Engineer: The target is a DUF1902 domain-containing protein from Phyllobacteriaceae.

Target sequence: MKIVVEAFWDDEAAVWVASDRDQRGVVTEAETIEELQKKLALIVPDLMADTDSGPIEIELITRSFQTVAA

Starting minibinder: SKQETIEEGKKVYESFLKYLKEKGASEEILNAAKELFNNFKEAILNPDSKRAERLFLRSVQTLLKLVKKNMPKEVFKQAKEVVPILLTAAKNQ

All structures and binding outcomes here are computed predictions, not measurements.

Is the binder swap Gln61Val an improvement over the starting design?

Analyst: No, it's predicted to be a large step backward. Gln61, on binder helix 3, rests against target Val27, and the mutant has no reliable docked position. Valine is shorter, cannot hydrogen bond through its side chain and suits helices less well, any of which may matter. The starting design remains the baseline.

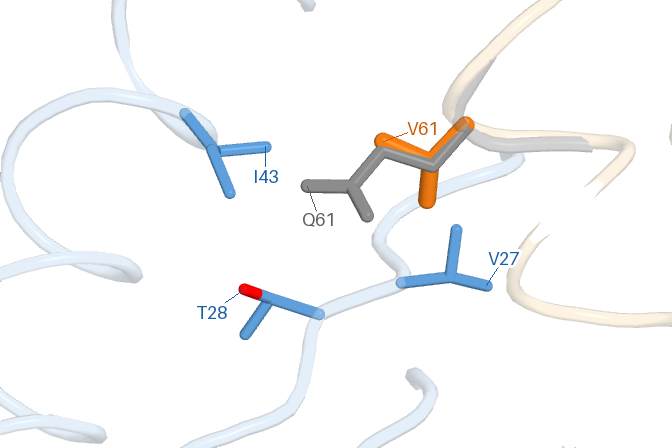
Gln61Val overlaid on the earlier design's pose, with the old side chain gray, the new one orange, and target Val27, Thr28 and Ile43 blue. Here and below, any dashes link polar atoms that lie close in one sampled model; the text goes by what most predictions agree on, which may be fewer bonds.

Engineer: Does Lys80Ala reduce how well the binder holds the target?

Analyst: Yes, the predicted hold is reduced. From helix 4, Lys80 touches target Leu47, hydrogen bonds to its backbone and forms a salt bridge with target Asp50. Alanine has neither the reach nor the charge, which may be why the mutant's placement is uncertain.

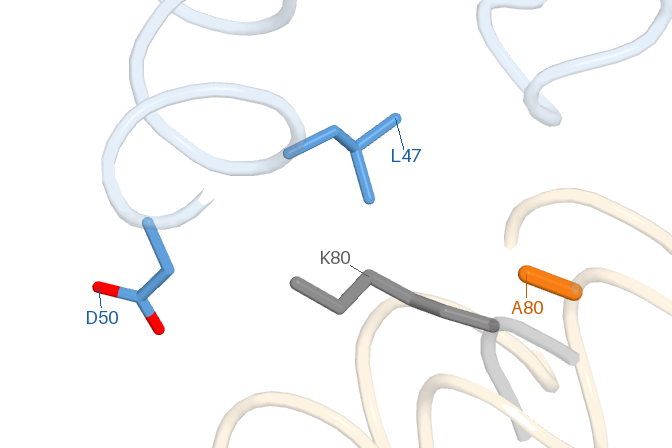
Lys80Ala beside target Leu47 and Asp50.

Engineer: Does Leu57Lys bring stronger binding than the baseline?

Analyst: No, modelled binding weakens. Leu57 on helix 3 nestles against target Ser19 and Val27, and with lysine no convincing complex emerges. Burying a charge against that valine is probably costly.

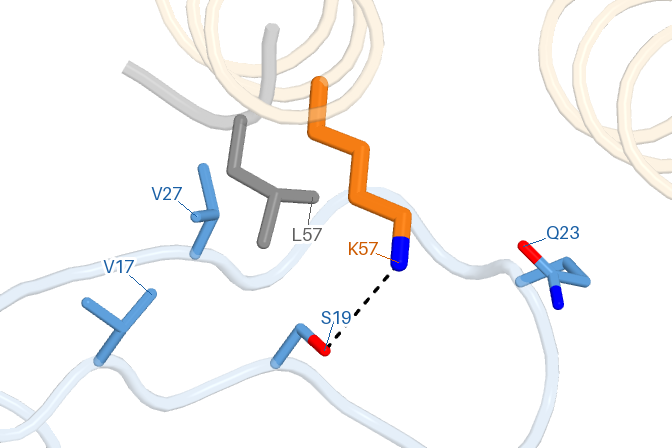
Leu57Lys with target Val17, Ser19, Gln23 and Val27.

Engineer: Is Asn31Glu an improvement?

Analyst: No, it's predicted to be on par, so the baseline stays. Neither side chain makes lasting contact with the target from this spot on helix 2.

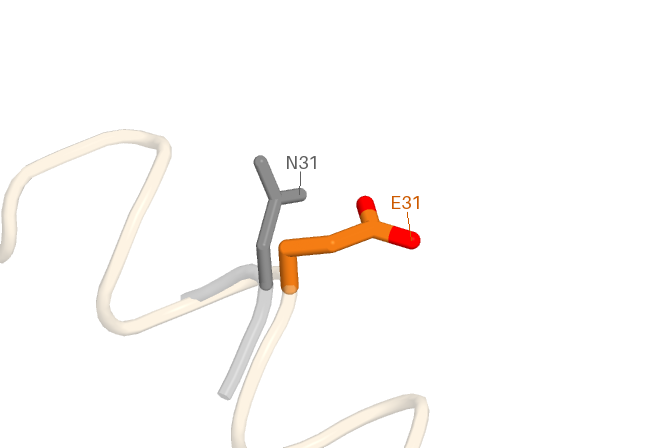
Asn31Glu, with no target residue near enough to draw.

Engineer: Does Glu53Lys loosen the hold?

Analyst: No, the computed hold becomes firmer, and this mutant is the new baseline. Both residues lean on target Phe8 from helix 3, so the contacts don't explain the gain. Charge might: the target is acidic, and the swap turns a negative side chain positive.

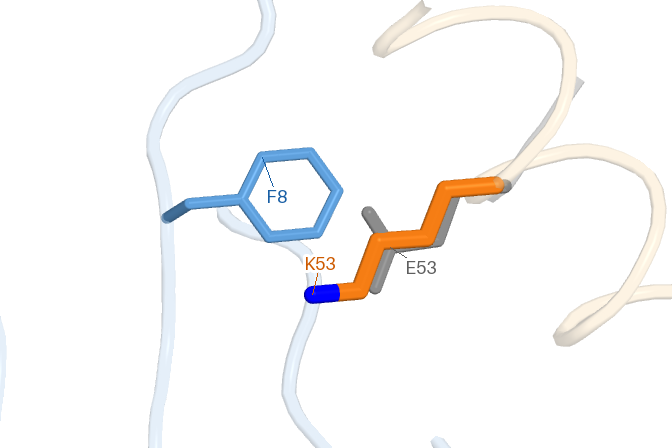
Glu53Lys next to target Phe8.

Engineer: Does Arg58Phe strengthen binding?

Analyst: No, binding is expected to weaken. Arg58 on helix 3 pairs with target Glu29, whereas phenylalanine lies across target Val27, Thr28 and Glu29. Binder Arg54 switches its salt bridges from target Asp10 and Glu12 to Glu29, and binder Arg51 loses its bridge to Glu12. The new packing apparently cannot repay the disturbed charge network.

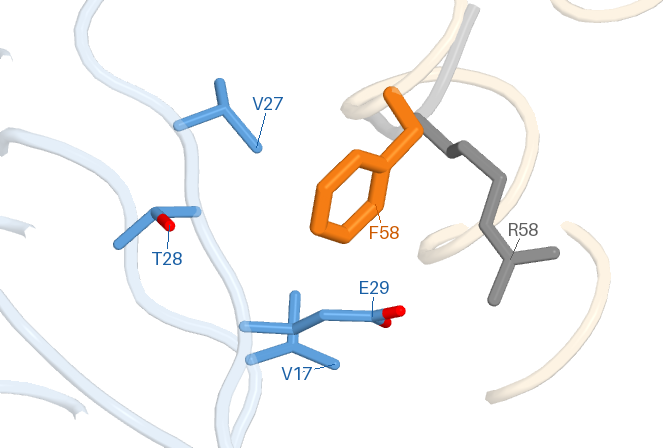
Arg58Phe with target Val17, Val27, Thr28 and Glu29.

Engineer: Does Arg54Asn/Thr88Tyr improve on the baseline?

Analyst: No, the prediction is a big step backward. Arg54 on helix 3 forms salt bridges with target Asp10 and Glu12 and touches Ala13 and Val17, while Thr88 on helix 4 only grazes target Gln23. The mutant cannot be placed with confidence. Losing the arginine is a plausible cause, but the two swaps aren't separated.

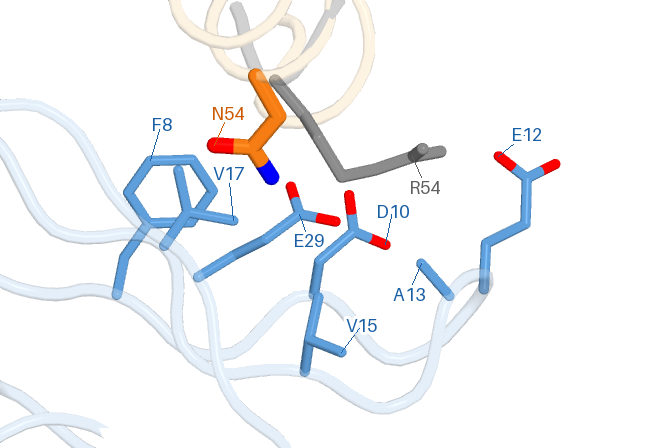
Arg54Asn overlaid on the earlier design's pose, near target Asp10, Glu12, Ala13 and Val17.

Engineer: Does Ile29Thr/Glu81Lys reduce the hold?

Analyst: No, the predicted hold is firmer, and both swaps join the baseline. Neither position 29 on helix 2 nor 81 on helix 4 steadily contacts the target, before or after, but binder Lys77 now reaches target Asp50. A more positive helix 4 may suit that acidic region, though neither swap can take the credit alone.

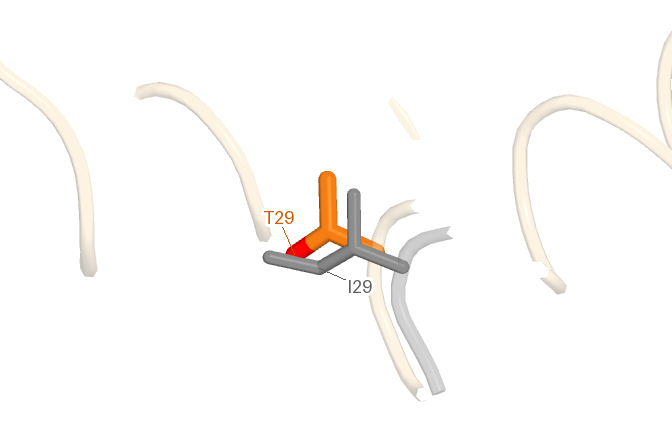
Ile29Thr, with no target residue close enough to show.

Engineer: Does Arg54Lys give stronger binding?

Analyst: No, computed binding weakens sharply. Arginine bridges target Asp10 and Glu12, while lysine leaves no dependable binding arrangement. The charge is unchanged, which suggests that spanning both acids takes arginine's broad guanidinium group, with its several hydrogen bond donors.

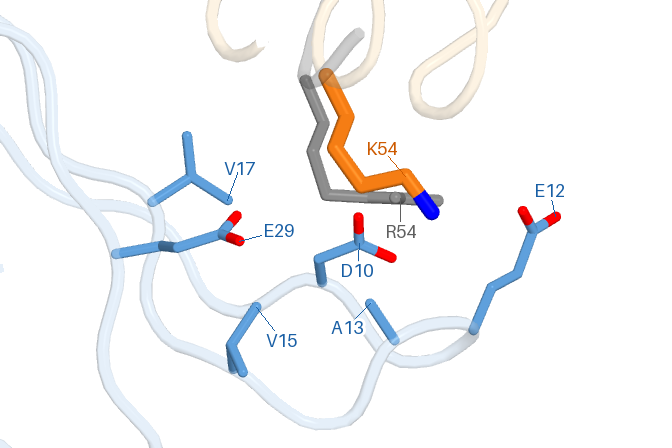
Arg54Lys among target Asp10, Glu12, Ala13 and Val17.

Engineer: Is Lys68Glu better than the baseline?

Analyst: No, it's a predicted step backward. Lys68 on helix 3 lies against target Asp46. Glutamate puts a negative charge next to that acid, and the two probably repel.

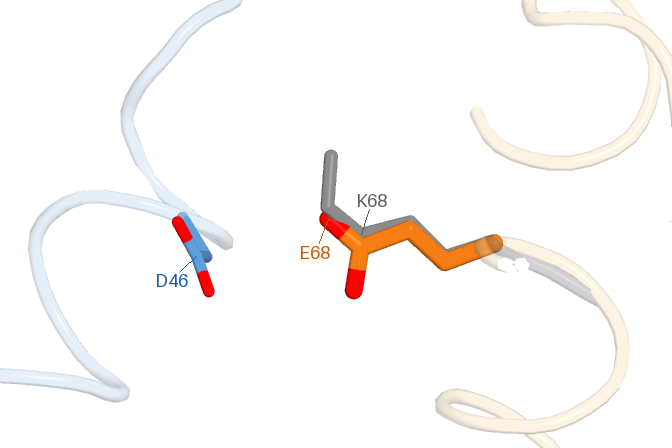
Lys68Glu beside target Asp46.

Engineer: Does Arg51Met/Leu57Ile weaken the hold?

Analyst: Yes, the modelled hold is greatly reduced. On helix 3, Arg51 pairs with target Glu12 and Leu57 sits on target Ser19 and Val27, but the mutant's docking is uncertain. Methionine removes a charge, and isoleucine branches closer to the backbone, which may spoil the fit. Either or both could be responsible.

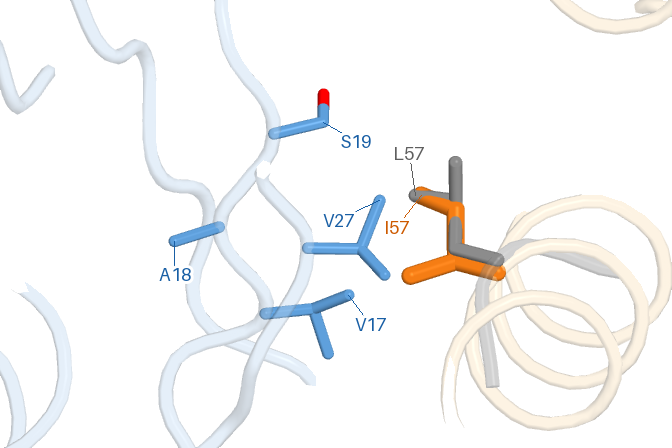
Leu57Ile with target Val17, Ala18, Ser19 and Val27.

Engineer: Does Arg51Lys make binding stronger?

Analyst: No, predicted binding matches the baseline, which keeps its arginine. The salt bridge to target Glu12 gives way to a light brush with Asp10 and Glu12. That bridge seems dispensable, at least while a positive charge stays nearby.

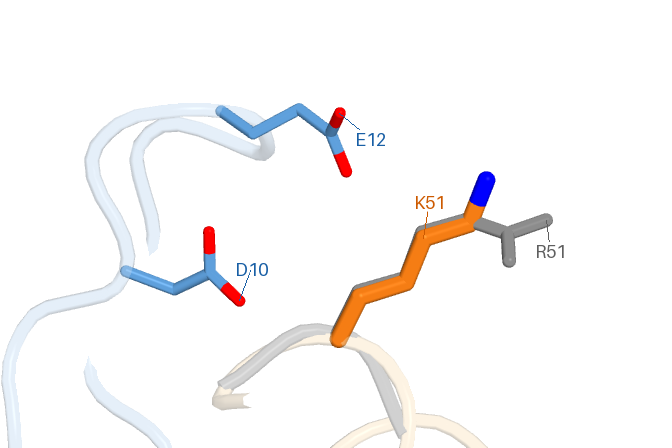
Arg51Lys near target Asp10 and Glu12.

Engineer: Is Lys80Asn an improvement?

Analyst: No, it's computed to be a major setback. Asparagine gives up lysine's contacts with target Leu47 and Asp50 and only skims target Arg24. Together with the alanine mutant, this suggests the position needs a long, positive side chain.

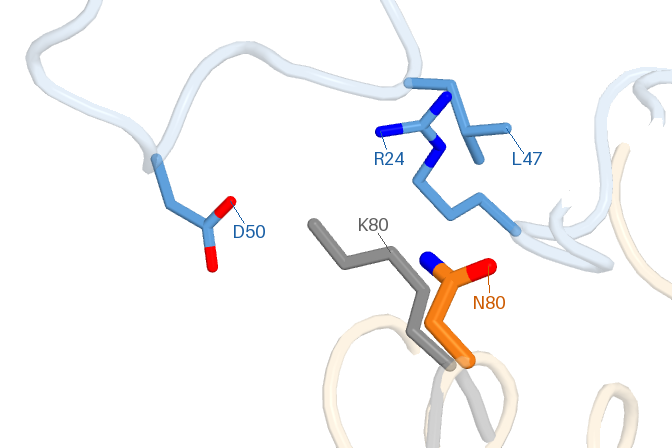
Lys80Asn with target Arg24, Leu47 and Asp50.

Engineer: Does Pro84Phe lessen the binder's hold?

Analyst: No, the predicted hold becomes much firmer, making this the baseline. Proline on helix 4 touches target Gln23 and Arg24, while phenylalanine touches only Gln23, so the contacts don't account for the gain. Proline lacks the backbone hydrogen bond donor a helix uses, and replacing it may steady helix 4.

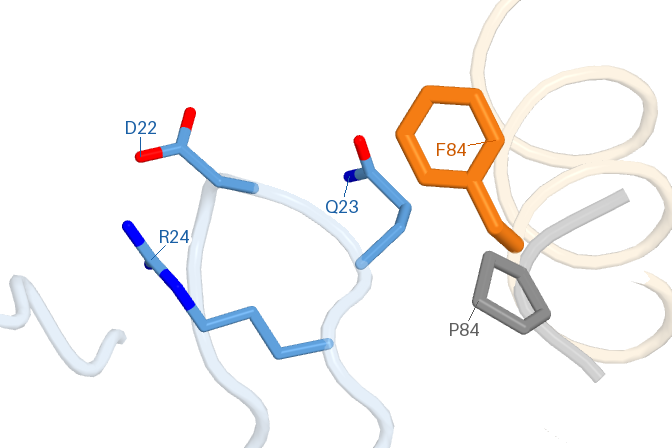
Pro84Phe beside target Asp22, Gln23 and Arg24.

Engineer: Does Leu87Thr bring stronger binding?

Analyst: No, modelled binding weakens. Both side chains meet target Gln23 from helix 4. Threonine is smaller, more polar and less suited to a helix, so it may make that contact less snugly.

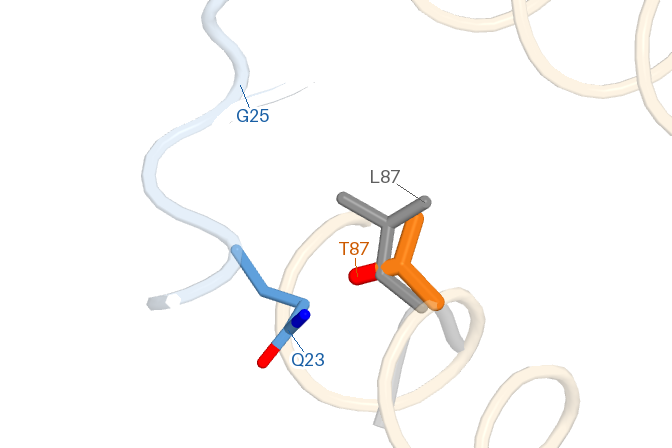
Leu87Thr with target Gln23 and Gly25.

Engineer: Is Leu87Glu an improvement over the baseline?

Analyst: No, it's predicted to be far worse. The contact with target Gln23 again survives, so the side chain's character seems to matter. Both polar replacements trail leucine, and glutamate may pay extra for bringing negative charge to an acidic target.

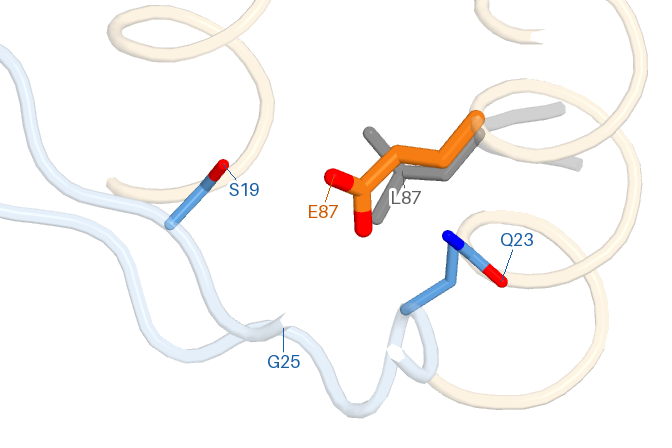
Leu87Glu near target Ser19, Gln23 and Gly25.

Engineer: Does Arg51Lys/Arg54Gln reduce the hold?

Analyst: Yes, the expected hold drops steeply. Binder Gln54 touches target Phe8 and hydrogen bonds to Asp10, but both arginines' salt bridges are gone and binder Lys51 has no lasting contact. Binder Lys50 also loses its packing against target Phe8 and Asp10 and its hydrogen bond to the Trp9 backbone. Arg51Lys alone is neutral on an earlier baseline, which points to Arg54Gln, although the swaps may compound each other.

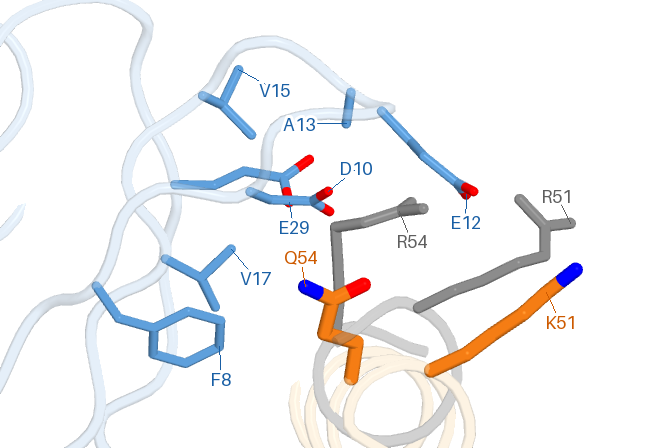
Arg51Lys/Arg54Gln with target Phe8, Asp10, Glu12 and their neighbours.

Engineer: Does Phe84Lys strengthen binding?

Analyst: No, predicted binding is about the same, so phenylalanine stays. Both touch target Gln23. That such different side chains fare alike suggests the earlier gain comes from removing proline more than from adding an aromatic ring.

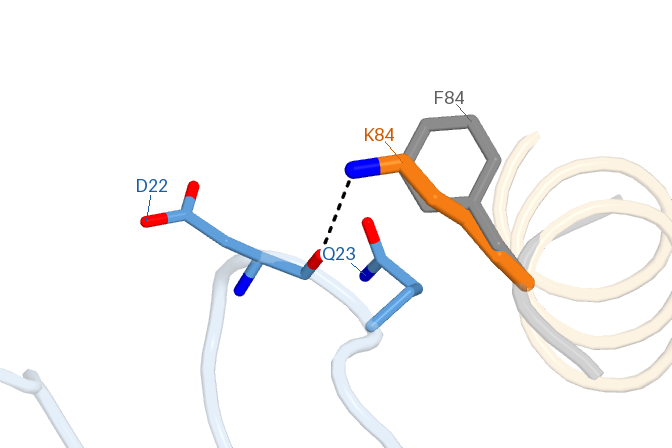
Phe84Lys beside target Asp22 and Gln23.

Engineer: Which design comes out best overall?

Analyst: The one carrying Ile29Thr/Glu53Lys/Glu81Lys/Pro84Phe. It is predicted to bind far better than the start, and its interface is modelled with confidence.

Its sequence: SKQETIEEGKKVYESFLKYLKEKGASEETLNAAKELFNNFKEAILNPDSKRAKRLFLRSVQTLLKLVKKNMPKEVFKQAKKVVFILLTAAKNQ

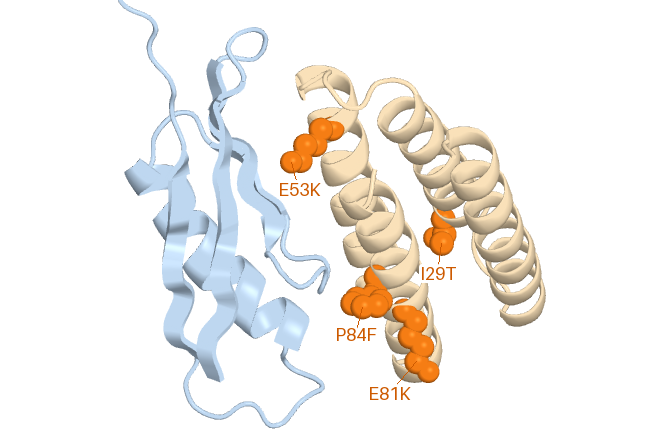
The whole final complex, with the target pale blue, the binder pale orange and side chains that differ from the start as orange spheres.

Engineer: What does this target want from a binder?

Analyst: The predictions favor positive side chains around a mostly nonpolar centre, presented by helices 3 and 4. Binder position 54 calls for arginine against target Asp10 and Glu12, while 51 accepts arginine or lysine. Binder Arg58, Lys68 and Lys80 are favored opposite target Glu29, Asp46 and Asp50 respectively, and lysine beats glutamate at binder position 53.

In the centre, the models favor keeping binder Leu57 and Gln61 against target Val27, whose backbone accepts a hydrogen bond from that glutamine in the final design. Facing target Gln23, they prefer leucine at binder position 87 and either phenylalanine or lysine at 84.

They argue against proline at binder position 84, short side chains at 80, valine at 61, lysine at 57, polar replacements at 87, trading the salt bridge at 58 for aromatic packing, and placing acids beside the target's own.